# Exploring an antibody interface with a DUF4340 domain-containing protein

The target is a DUF4340 domain-containing protein, or possibly one domain of it: MGQLLRLNFENVDNTFKLLSALPNDRRVDELELLVNGEMKVLQRDGEKWKFKDNENFDSNRLADAIGKAITLRFRII

The starting binder is an antibody Fv with VH and VL chains: VH: QVQLVQSGAEVKKPGASVKVSCKAFGYIFTEGNIHWVRQAPGQGLEWVGWILAQNGLTRYAQKFQGRVTMTRDTSISTAYMELSRLRSDDTAVYYCARQDLDYLPRLDSWGQGTMVTVSS VL: DIQMTQSPSSVSASVGDRVTIACQASQYVTSFLNWYQQRPGKAPQLLIYAAVSLQSGVPSRFSGSGSGTDFTLTINSLQPEDFATYYCQQTYSSPLTFGGGTKLEIK

Modelled complex:
Amino acid sequence: MGQLLRLNFENVDNTFKLLSALPNDRRVDELELLVNGEMKVLQRDGEKWKFKDNENFDSNRLADAIGKAITLRFRII
Amino acid sequence: QVQLVQSGAEVKKPGASVKVSCKAFGYIFTEGNIHWVRQAPGQGLEWVGWILAQNGLTRYAQKFQGRVTMTRDTSISTAYMELSRLRSDDTAVYYCARQDLDYLPRLDSWGQGTMVTVSS
Amino acid sequence: DIQMTQSPSSVSASVGDRVTIACQASQYVTSFLNWYQQRPGKAPQLLIYAAVSLQSGVPSRFSGSGSGTDFTLTINSLQPEDFATYYCQQTYSSPLTFGGGTKLEIK
């Protein structure tokens, strides 16, 4: 289980924690996270990220911000 | 060392509202969630919802949506739960409980409970 | 909503016995399952989190097992202070539902 991380997104301080083990090749289509203390599954959606089974535009903007932060920090392909 | 201290018992008539407080000690209040859980006399535990102390985000069980409002005041490390349009089946002990965001979800510290009685 | 079913609803046992309590989720919850103890007139106290992890300060005679939908709390060598009601709670998906409880009575 990963380190607790923080993200300020649109002036809201969010927390998230990576639960998934990363594969050796760093090719990841889904990630299990705690986001603000809640279990979420983050999926690729084209060039963006979304929460699995979620159509809410505002929460998916947060999902994309988190996915991009994880991609950069953990060098996910 | 973590301690949650709740406000005292309340007696209300149907249709009224109640606001229960939960003051936190012994940890950094903004590093956790406060959950509210109720227990009707002789019954089991029922999750009401949570509030994230840092930013005020809430989640409520659907059955309480529209009647419950959770708030907090970070300057005094206090969370609140307000339940409106009370009816007799809202009679219960209401607990607050802490989730530390640096762990897998768990309620590792609980308040002493606040009895709310709704009677005509 | 994920329903949590506990069995049995009550159990009588003697000091020194091994007791098991089952909890079954209506949907997959991975290992996001906690166990709480509630003594009469008191607030619940956390025993087990993440299905198997023992909370700090909880005696080692308590253990949890299971994943997915089927979970068990085990008390090895029951002590008089273990007379209480036990609740499971899933923390996988809102609402974070509790089981109906299992009342443990000492013979």
């Amino acid at each position: 289980m990963g380190q607790l991380l923080r993200l300020n997104f649109e002036n809201v301080d969010n927390t998230f924690k990576l639960l998934s083990a990363l594969p050796n090749d760093r090719r990841v289509d889904e990630l299990e996270l705690l986001v603000n203390g809640e279990m979420k599954v983050l999926q690729r959606d084209g060039e963006k990220w979304k929460f699995k089974d979620n159509e809410n535009f505002d929460s998916n903007r947060l999902a994309d911000a988190i996915g991009k932060a994880i991609t950069l920090r953990f060098r996910i392909i | 060392q973590v301690q949650l201290v709740q406000s005292g018992a309340e007696v209300k008539k149907p249709g009224a509202s109640v606001k229960v407080s939960c003051k936190a000690f012994g940890y950094i209040f903004t590093e956790g969630n406060i959950h509210w859980v109720r227990q009707a006399p002789g019954q089991g535990l029922e999750w009401v919802g949570w509030i994230l102390a840092q930013n005020g985000l809430t989640r409520y069980a659907q059955k309480f949506q529209g009647r419950v409002t959770m708030t907090r005041d970070t300057s005094i490390s206090t969370a609140y739960m307000e339940l409106s349009r009370l009816r007799s089946d809202d009679t219960a002990v209401y607990y607050c409980a802490r989730q530390d965001l640096d762990y897998l979800p768990r309620l590792d510290s609980w308040g002493q409970g606040t009895m709310v009685t709704v009677s005509s | 909503d994920i329903q949590m079913t506990q069995s049995p609803s009550s159990v009588s046992a003697s000091v020194g016995d091994r007791v098991t309590i089952a909890c079954q989720a209506s949907q997959y919850v991975t290992s996001f399952l906690n166990w709480y103890q509630q003594r009469p007139g008191k607030a619940p106290q956390l025993l087990i989190y993440a299905a198997v992890s023992l909370q700090s300060g909880v005696p080692s005679r308590f253990s949890g097992s299971g994943s997915g939908t089927d979970f068990t709390l085990t008390i090895n060598s029951l002590q008089p202070e273990d007379f209480a009601t036990y609740y499971c709670q899933q923390t996988y998906s809102s609402p974070l539902t509790f089981g109906g409880g299992t009342k443990l009575e000492i013979k």

The site includes the target's strand residues Arg6, Val12 to Thr15, Lys17, Leu34 and Glu38 to Lys40, and its loop residues Met1, Leu4, Leu19, Asn36 and Gly37. Binder residues are marked VH or VL and numbered sequentially along each chain; unmarked residues belong to the target.

All structures and binding outcomes here are computed, not measured. Each trial mutates the working design, the best variant so far, and is compared with it.

## The VH loops across the site

VH Glu31 grazes Arg6, while VH Asp102 rests against Leu4 and forms a salt bridge and a backbone hydrogen bond with Lys17. Does a variant with aspartate in place of VH Glu31 and valine in place of VH Asp102 gain or lose affinity?

Prediction: It loses affinity. No reliable bound structure emerges. Removing the charge opposite Lys17 may contribute, but this trial cannot separate the mutations.

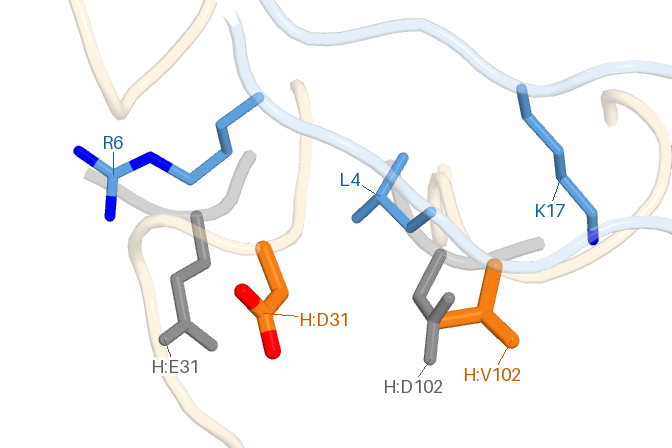
Aspartate in place of VH Glu31 and valine in place of VH Asp102 appear near Leu4, Arg6 and Lys17, with old side chains gray, new ones orange and target residues blue. In every panel, a dashed line is a polar contact in that particular model; the description keeps to bonds found in a majority of the models.

VH Trp50 lies against Glu38. With asparagine in its place, which way would binding move?

Prediction: Sharply downward, most likely. The binder cannot be placed with confidence. A small amide probably cannot replace the broad face that the ring offers Glu38.

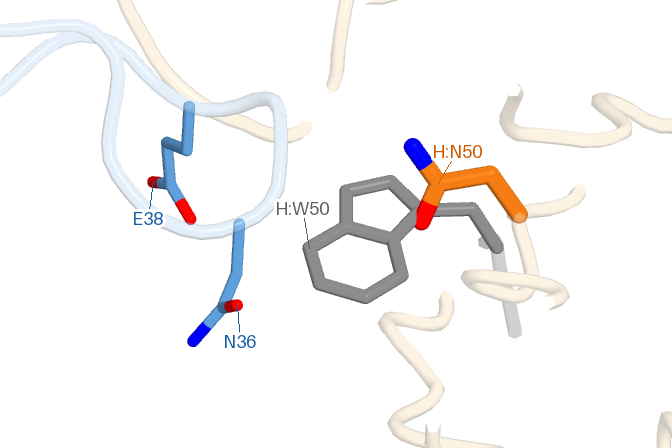
Asparagine in place of VH Trp50 is shown with Asn36 and Glu38.

What would you anticipate from serine in place of VH Pro105, which presses against Leu34?

Prediction: A large decline. The bound arrangement is uncertain. Proline may both cover the nonpolar leucine and stiffen the CDR-H3 loop, jobs that suit serine poorly.

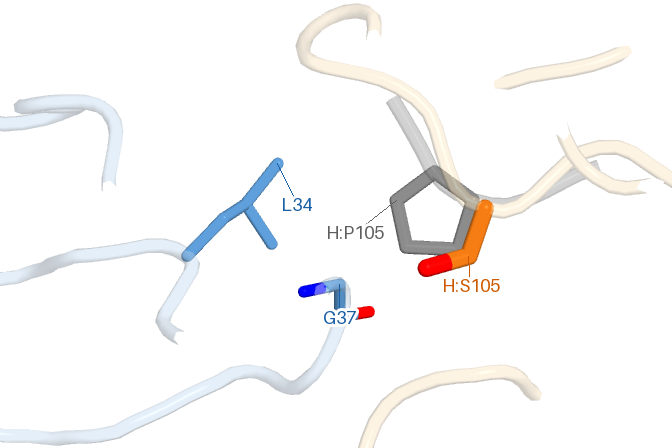
Serine in place of VH Pro105 is overlaid on the earlier pose, beside Leu34 and Gly37.

Does histidine in place of VH Trp50, the ring against Glu38, raise or lower affinity?

Prediction: Neither; affinity is roughly conserved. Histidine lies against Glu38 and hydrogen-bonds to it. VH Leu57 gains contact with Val12, while VH Arg59 loses its packing with Glu38 and VH Asp102 its backbone bond to Lys17. The contrast with asparagine suggests that a flat aromatic ring matters here.

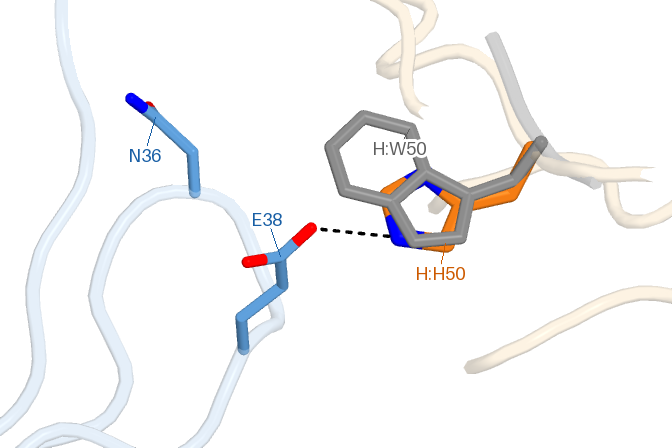
Histidine in place of VH Trp50 is shown with Asn36 and Glu38.

VH Gln99 hydrogen-bonds to the backbone of Gly37. If the working design acquires arginine in its place, where does binding go?

Prediction: Far downward, most likely. There is no dependable pose to inspect, but the longer, charged arginine may not fit so close to the target's backbone.

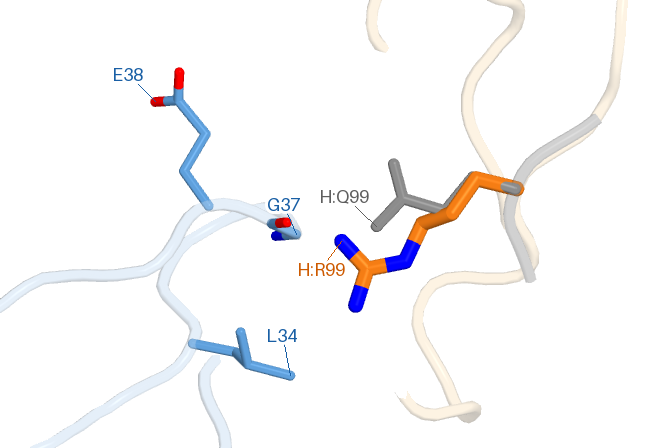
Arginine in place of VH Gln99 is overlaid on the earlier pose, near Leu34, Gly37 and Glu38.

What would you expect from isoleucine in place of VH Leu52, which touches Asn36?

Prediction: Essentially no change. Isoleucine keeps the contact, and Asn36 now meets VH Trp50 instead of VH Leu57. These similarly sized nonpolar side chains seem interchangeable here.

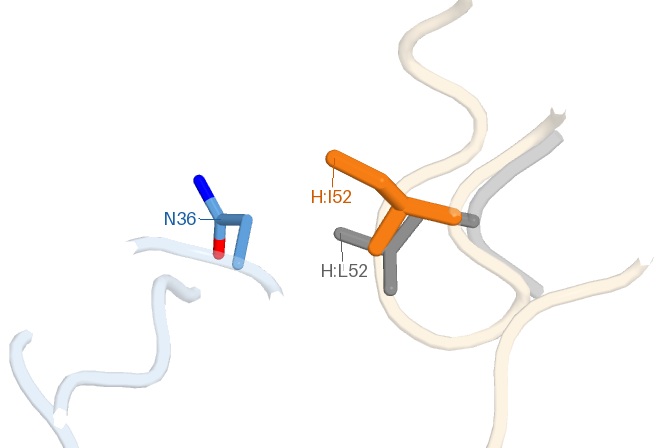
Isoleucine in place of VH Leu52 is shown beside Asn36.

VH Leu104 leans on Met1. Is affinity gained or lost with valine in its place?

Prediction: Neither; it stays about level. Valine still reaches Met1, so a shorter hydrophobic side chain appears sufficient.

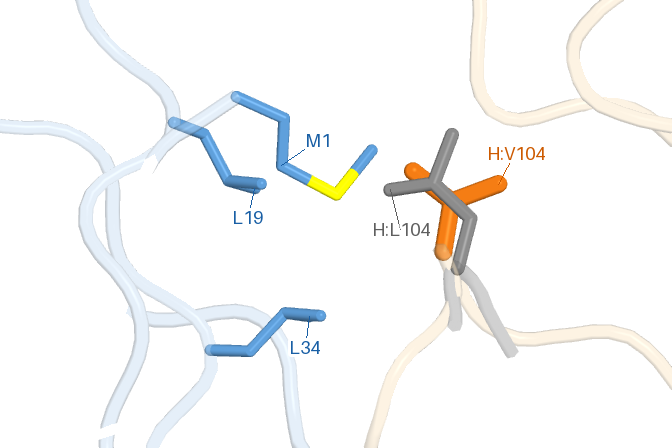
Valine in place of VH Leu104 is shown with Met1, Leu19 and Leu34.

VH Trp50 meets Glu38, and VH Leu104 meets Met1. Which way would binding move with leucine in place of the first and methionine in place of the second?

Prediction: Steeply downward, most likely. The complex is too uncertain to assign contacts. Earlier trials make the lost aromatic ring the likelier cause, although neither mutation is tested alone.

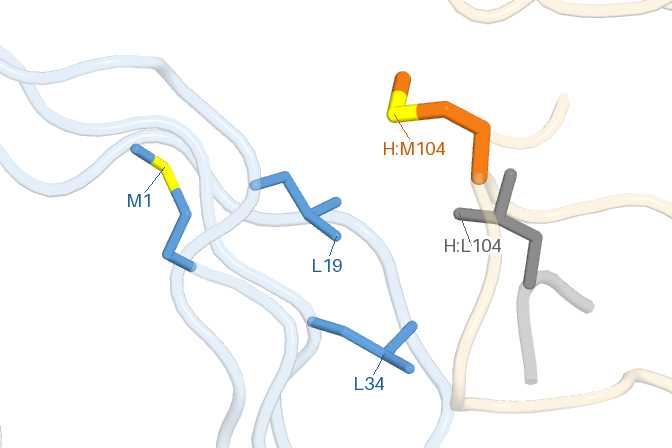
Methionine in place of VH Leu104 is shown with Met1, Leu19 and Leu34.

## Around target Gly37 and Glu38

VH Arg59 lies along Glu38 and forms a salt bridge with it, close to the like-charged Lys40. What would you anticipate from lysine in its place?

Prediction: A decline. Lysine keeps the salt bridge and remains near Lys40, but loses the packing. Positive charge alone seems insufficient, and arginine's flat guanidinium group probably adds useful surface.

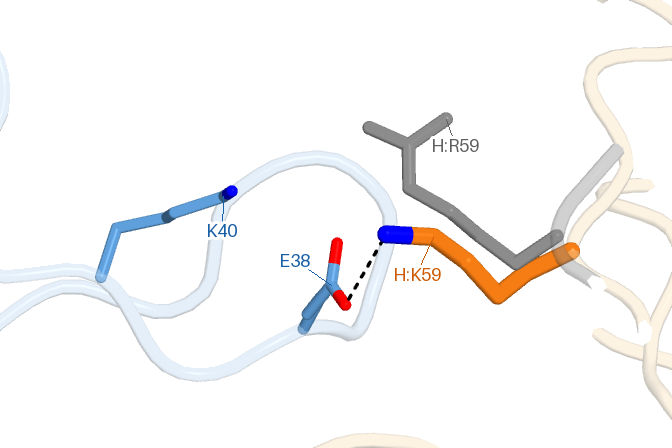
Lysine in place of VH Arg59 is shown with Glu38 and Lys40.

VL Leu96, in CDR-L3, has no consistent contact with the target. Does tryptophan in place of VL Leu96 strengthen or weaken affinity?

Prediction: It strengthens affinity, and the mutation joins the working design. Tryptophan only brushes Gly37, which hardly explains the gain. Its bulk may fill space beside the glycine or support neighbouring binder loops.

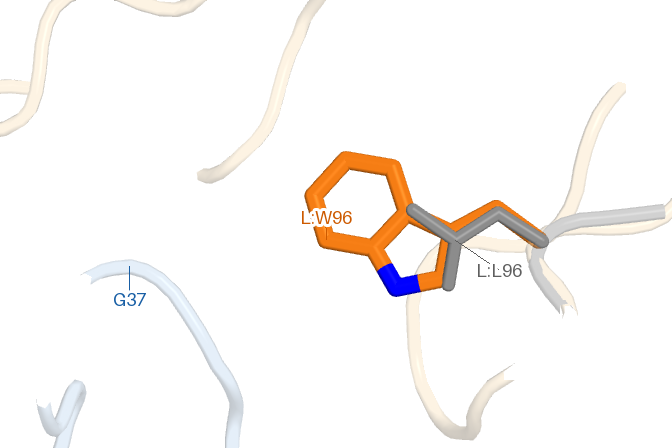
Tryptophan in place of VL Leu96 is shown beside Gly37.

## The VH loops facing target Arg6, Asp13 and Leu34

In the working design, VH Gln54 hydrogen-bonds to Arg6 and Asp13 and rests on the latter. With leucine in its place, which direction would binding take?

Prediction: Upward, most likely, and the mutation is carried forward. Leucine gives up those hydrogen bonds and lies across Asp13 and Asn14. Exposed hydrogen bonds compete with water, so covering this strand may be worth more, even though its residues are polar.

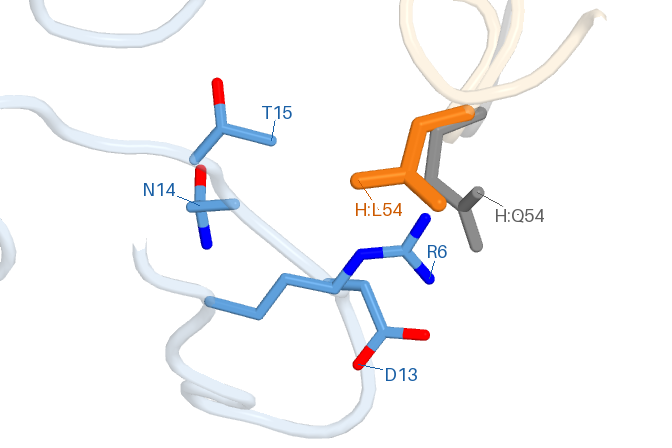
Leucine in place of VH Gln54 is shown with Arg6, Asp13, Asn14 and Thr15.

If you tried valine in place of VH Pro105, which contacts Leu34, what would you expect?

Prediction: A large decline. Valine still touches Leu34, so the contacts do not explain the loss. Since serine also fares badly, proline's ring shape or its restraint on the backbone probably matters more than hydrophobicity alone.

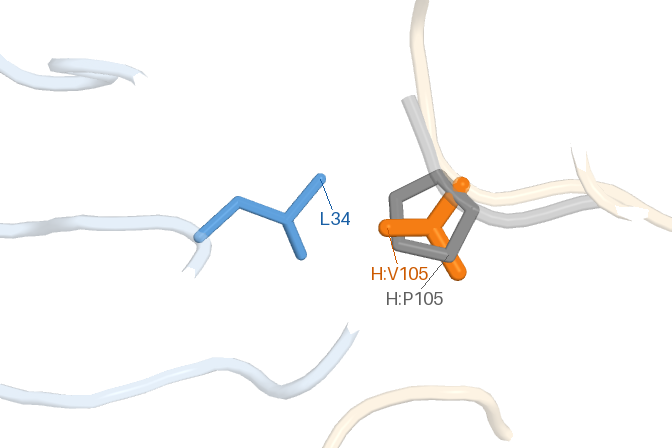
Valine in place of VH Pro105 is shown beside Leu34.

VH Glu31 only skims Arg6. Does aspartate in its place, as a single mutation, add or cost affinity?

Prediction: Neither; affinity is about the same. Aspartate forms a salt bridge with Arg6 and touches Leu4, but the cost of shedding water may offset these contacts. This points to valine in place of VH Asp102 as the liability in the first trial, though the working design has since changed.

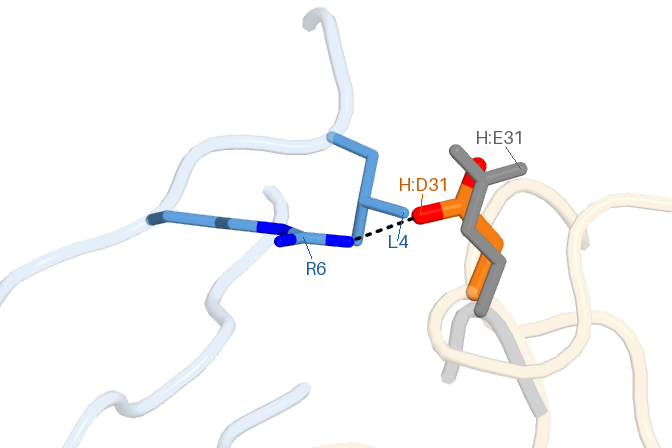
Aspartate in place of VH Glu31 is shown with Leu4 and Arg6.

## CDR-H2 at target Asn36, and the neighbouring loops

VH Leu52 sits against Asn36, and VH Leu104 against Met1. Where would binding move with asparagine in place of the first and valine in place of the second?

Prediction: Probably nowhere; it stays flat. The new asparagine makes only glancing contact with Asn36, valine still meets Met1, and VH Asn55 gains a hydrogen bond to Asn36. That bond may compensate for the reduced packing.

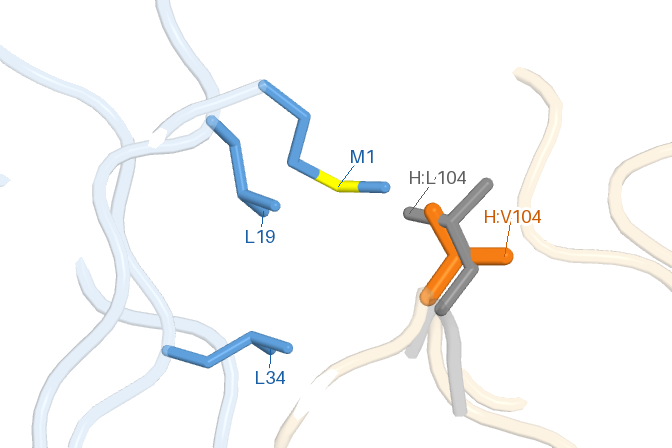
Valine in place of VH Leu104 is drawn with Met1, Leu19 and Leu34.

VH Asn55 touches Val12 and hydrogen-bonds to the backbone of Asp13, while VH Leu57 rests on Asn36. What would you anticipate from histidine in place of VH Asn55 and threonine in place of VH Leu57?

Prediction: A large decline. Histidine stays against Val12 but loses the backbone bond, and threonine makes no lasting target contact. Either loss could be responsible, and a contact gained between VL Phe32 and Leu34 evidently does not compensate.

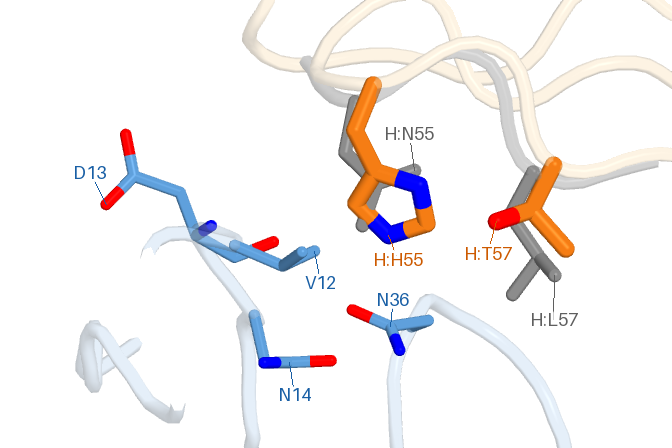
Histidine in place of VH Asn55 and threonine in place of VH Leu57 are shown with Val12, Asp13, Asn14 and Asn36.

VH Glu31 grazes Arg6, and VH Leu52 contacts Asn36. Does a variant with glycine in place of the first and serine in place of the second gain or lose affinity?

Prediction: It gains affinity, and both mutations are kept. Neither new residue contacts the target consistently. VH Asn55 gains a hydrogen bond to Asn36 and VL Phe32 meets Leu34, while VH Asp102 loses its Leu4 contact and its salt bridge with Lys17. Smaller residues may let the loops settle differently, but neither mutation can be credited alone. Both gained contacts also occur in variants that do not improve, so they are an incomplete explanation.

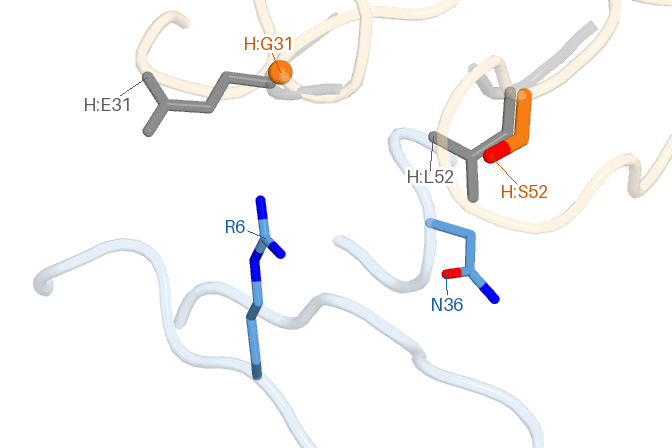
Glycine in place of VH Glu31 and serine in place of VH Leu52 are shown with Arg6 and Asn36.

## The interface as a whole

The best design overall carries VH Gly31, VH Ser52, VH Leu54 and VL Trp96. It is predicted to bind far better than the start, with a confidently modelled interface.

Its sequence is: VH: QVQLVQSGAEVKKPGASVKVSCKAFGYIFTGGNIHWVRQAPGQGLEWVGWISALNGLTRYAQKFQGRVTMTRDTSISTAYMELSRLRSDDTAVYYCARQDLDYLPRLDSWGQGTMVTVSS VL: DIQMTQSPSSVSASVGDRVTIACQASQYVTSFLNWYQQRPGKAPQLLIYAAVSLQSGVPSRFSGSGSGTDFTLTINSLQPEDFATYYCQQTYSSPWTFGGGTKLEIK

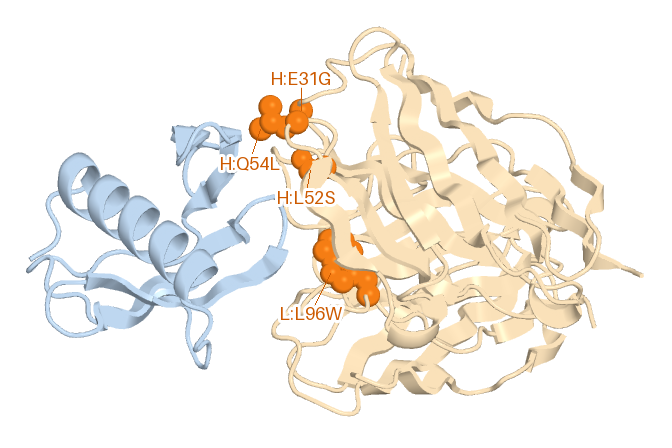
The whole complex shows the target in pale blue and the binder in pale orange, with side chains that differ from the start as orange spheres.

What does this target want from a binder?

Along the stretch from Leu34 to Lys40, the predictions favor an aromatic ring at VH 50 and arginine at VH 59 against Glu38. They also favor glutamine at VH 99 for the Gly37 backbone, proline at VH 105 against Leu34, and a bulky tryptophan at VL 96. VL Phe32 and VL Tyr92 cover Met39, VH Asn33 bonds to the Asn36 backbone, and VH Leu101 meets Leu4, though no trial varies these positions.

Near Asp13, the predictions favor leucine at VH 54, which ends up against Arg6 and Asp13, together with the pair VH Asn55 and VH Leu57. Small residues at VH 31 and VH 52 are favored in combination, and either leucine or valine serves at VH 104. VH Asp102, with its backbone bond to Lys17, seems worth keeping, although its salt bridge appears dispensable.

The predictions argue against losing the ring at VH 50, replacing VH Pro105, putting arginine at VH 99 or lysine at VH 59, and pairing histidine at VH 55 with threonine at VH 57. Overall, they favor close fit and preserved backbone hydrogen bonds over simply adding salt bridges.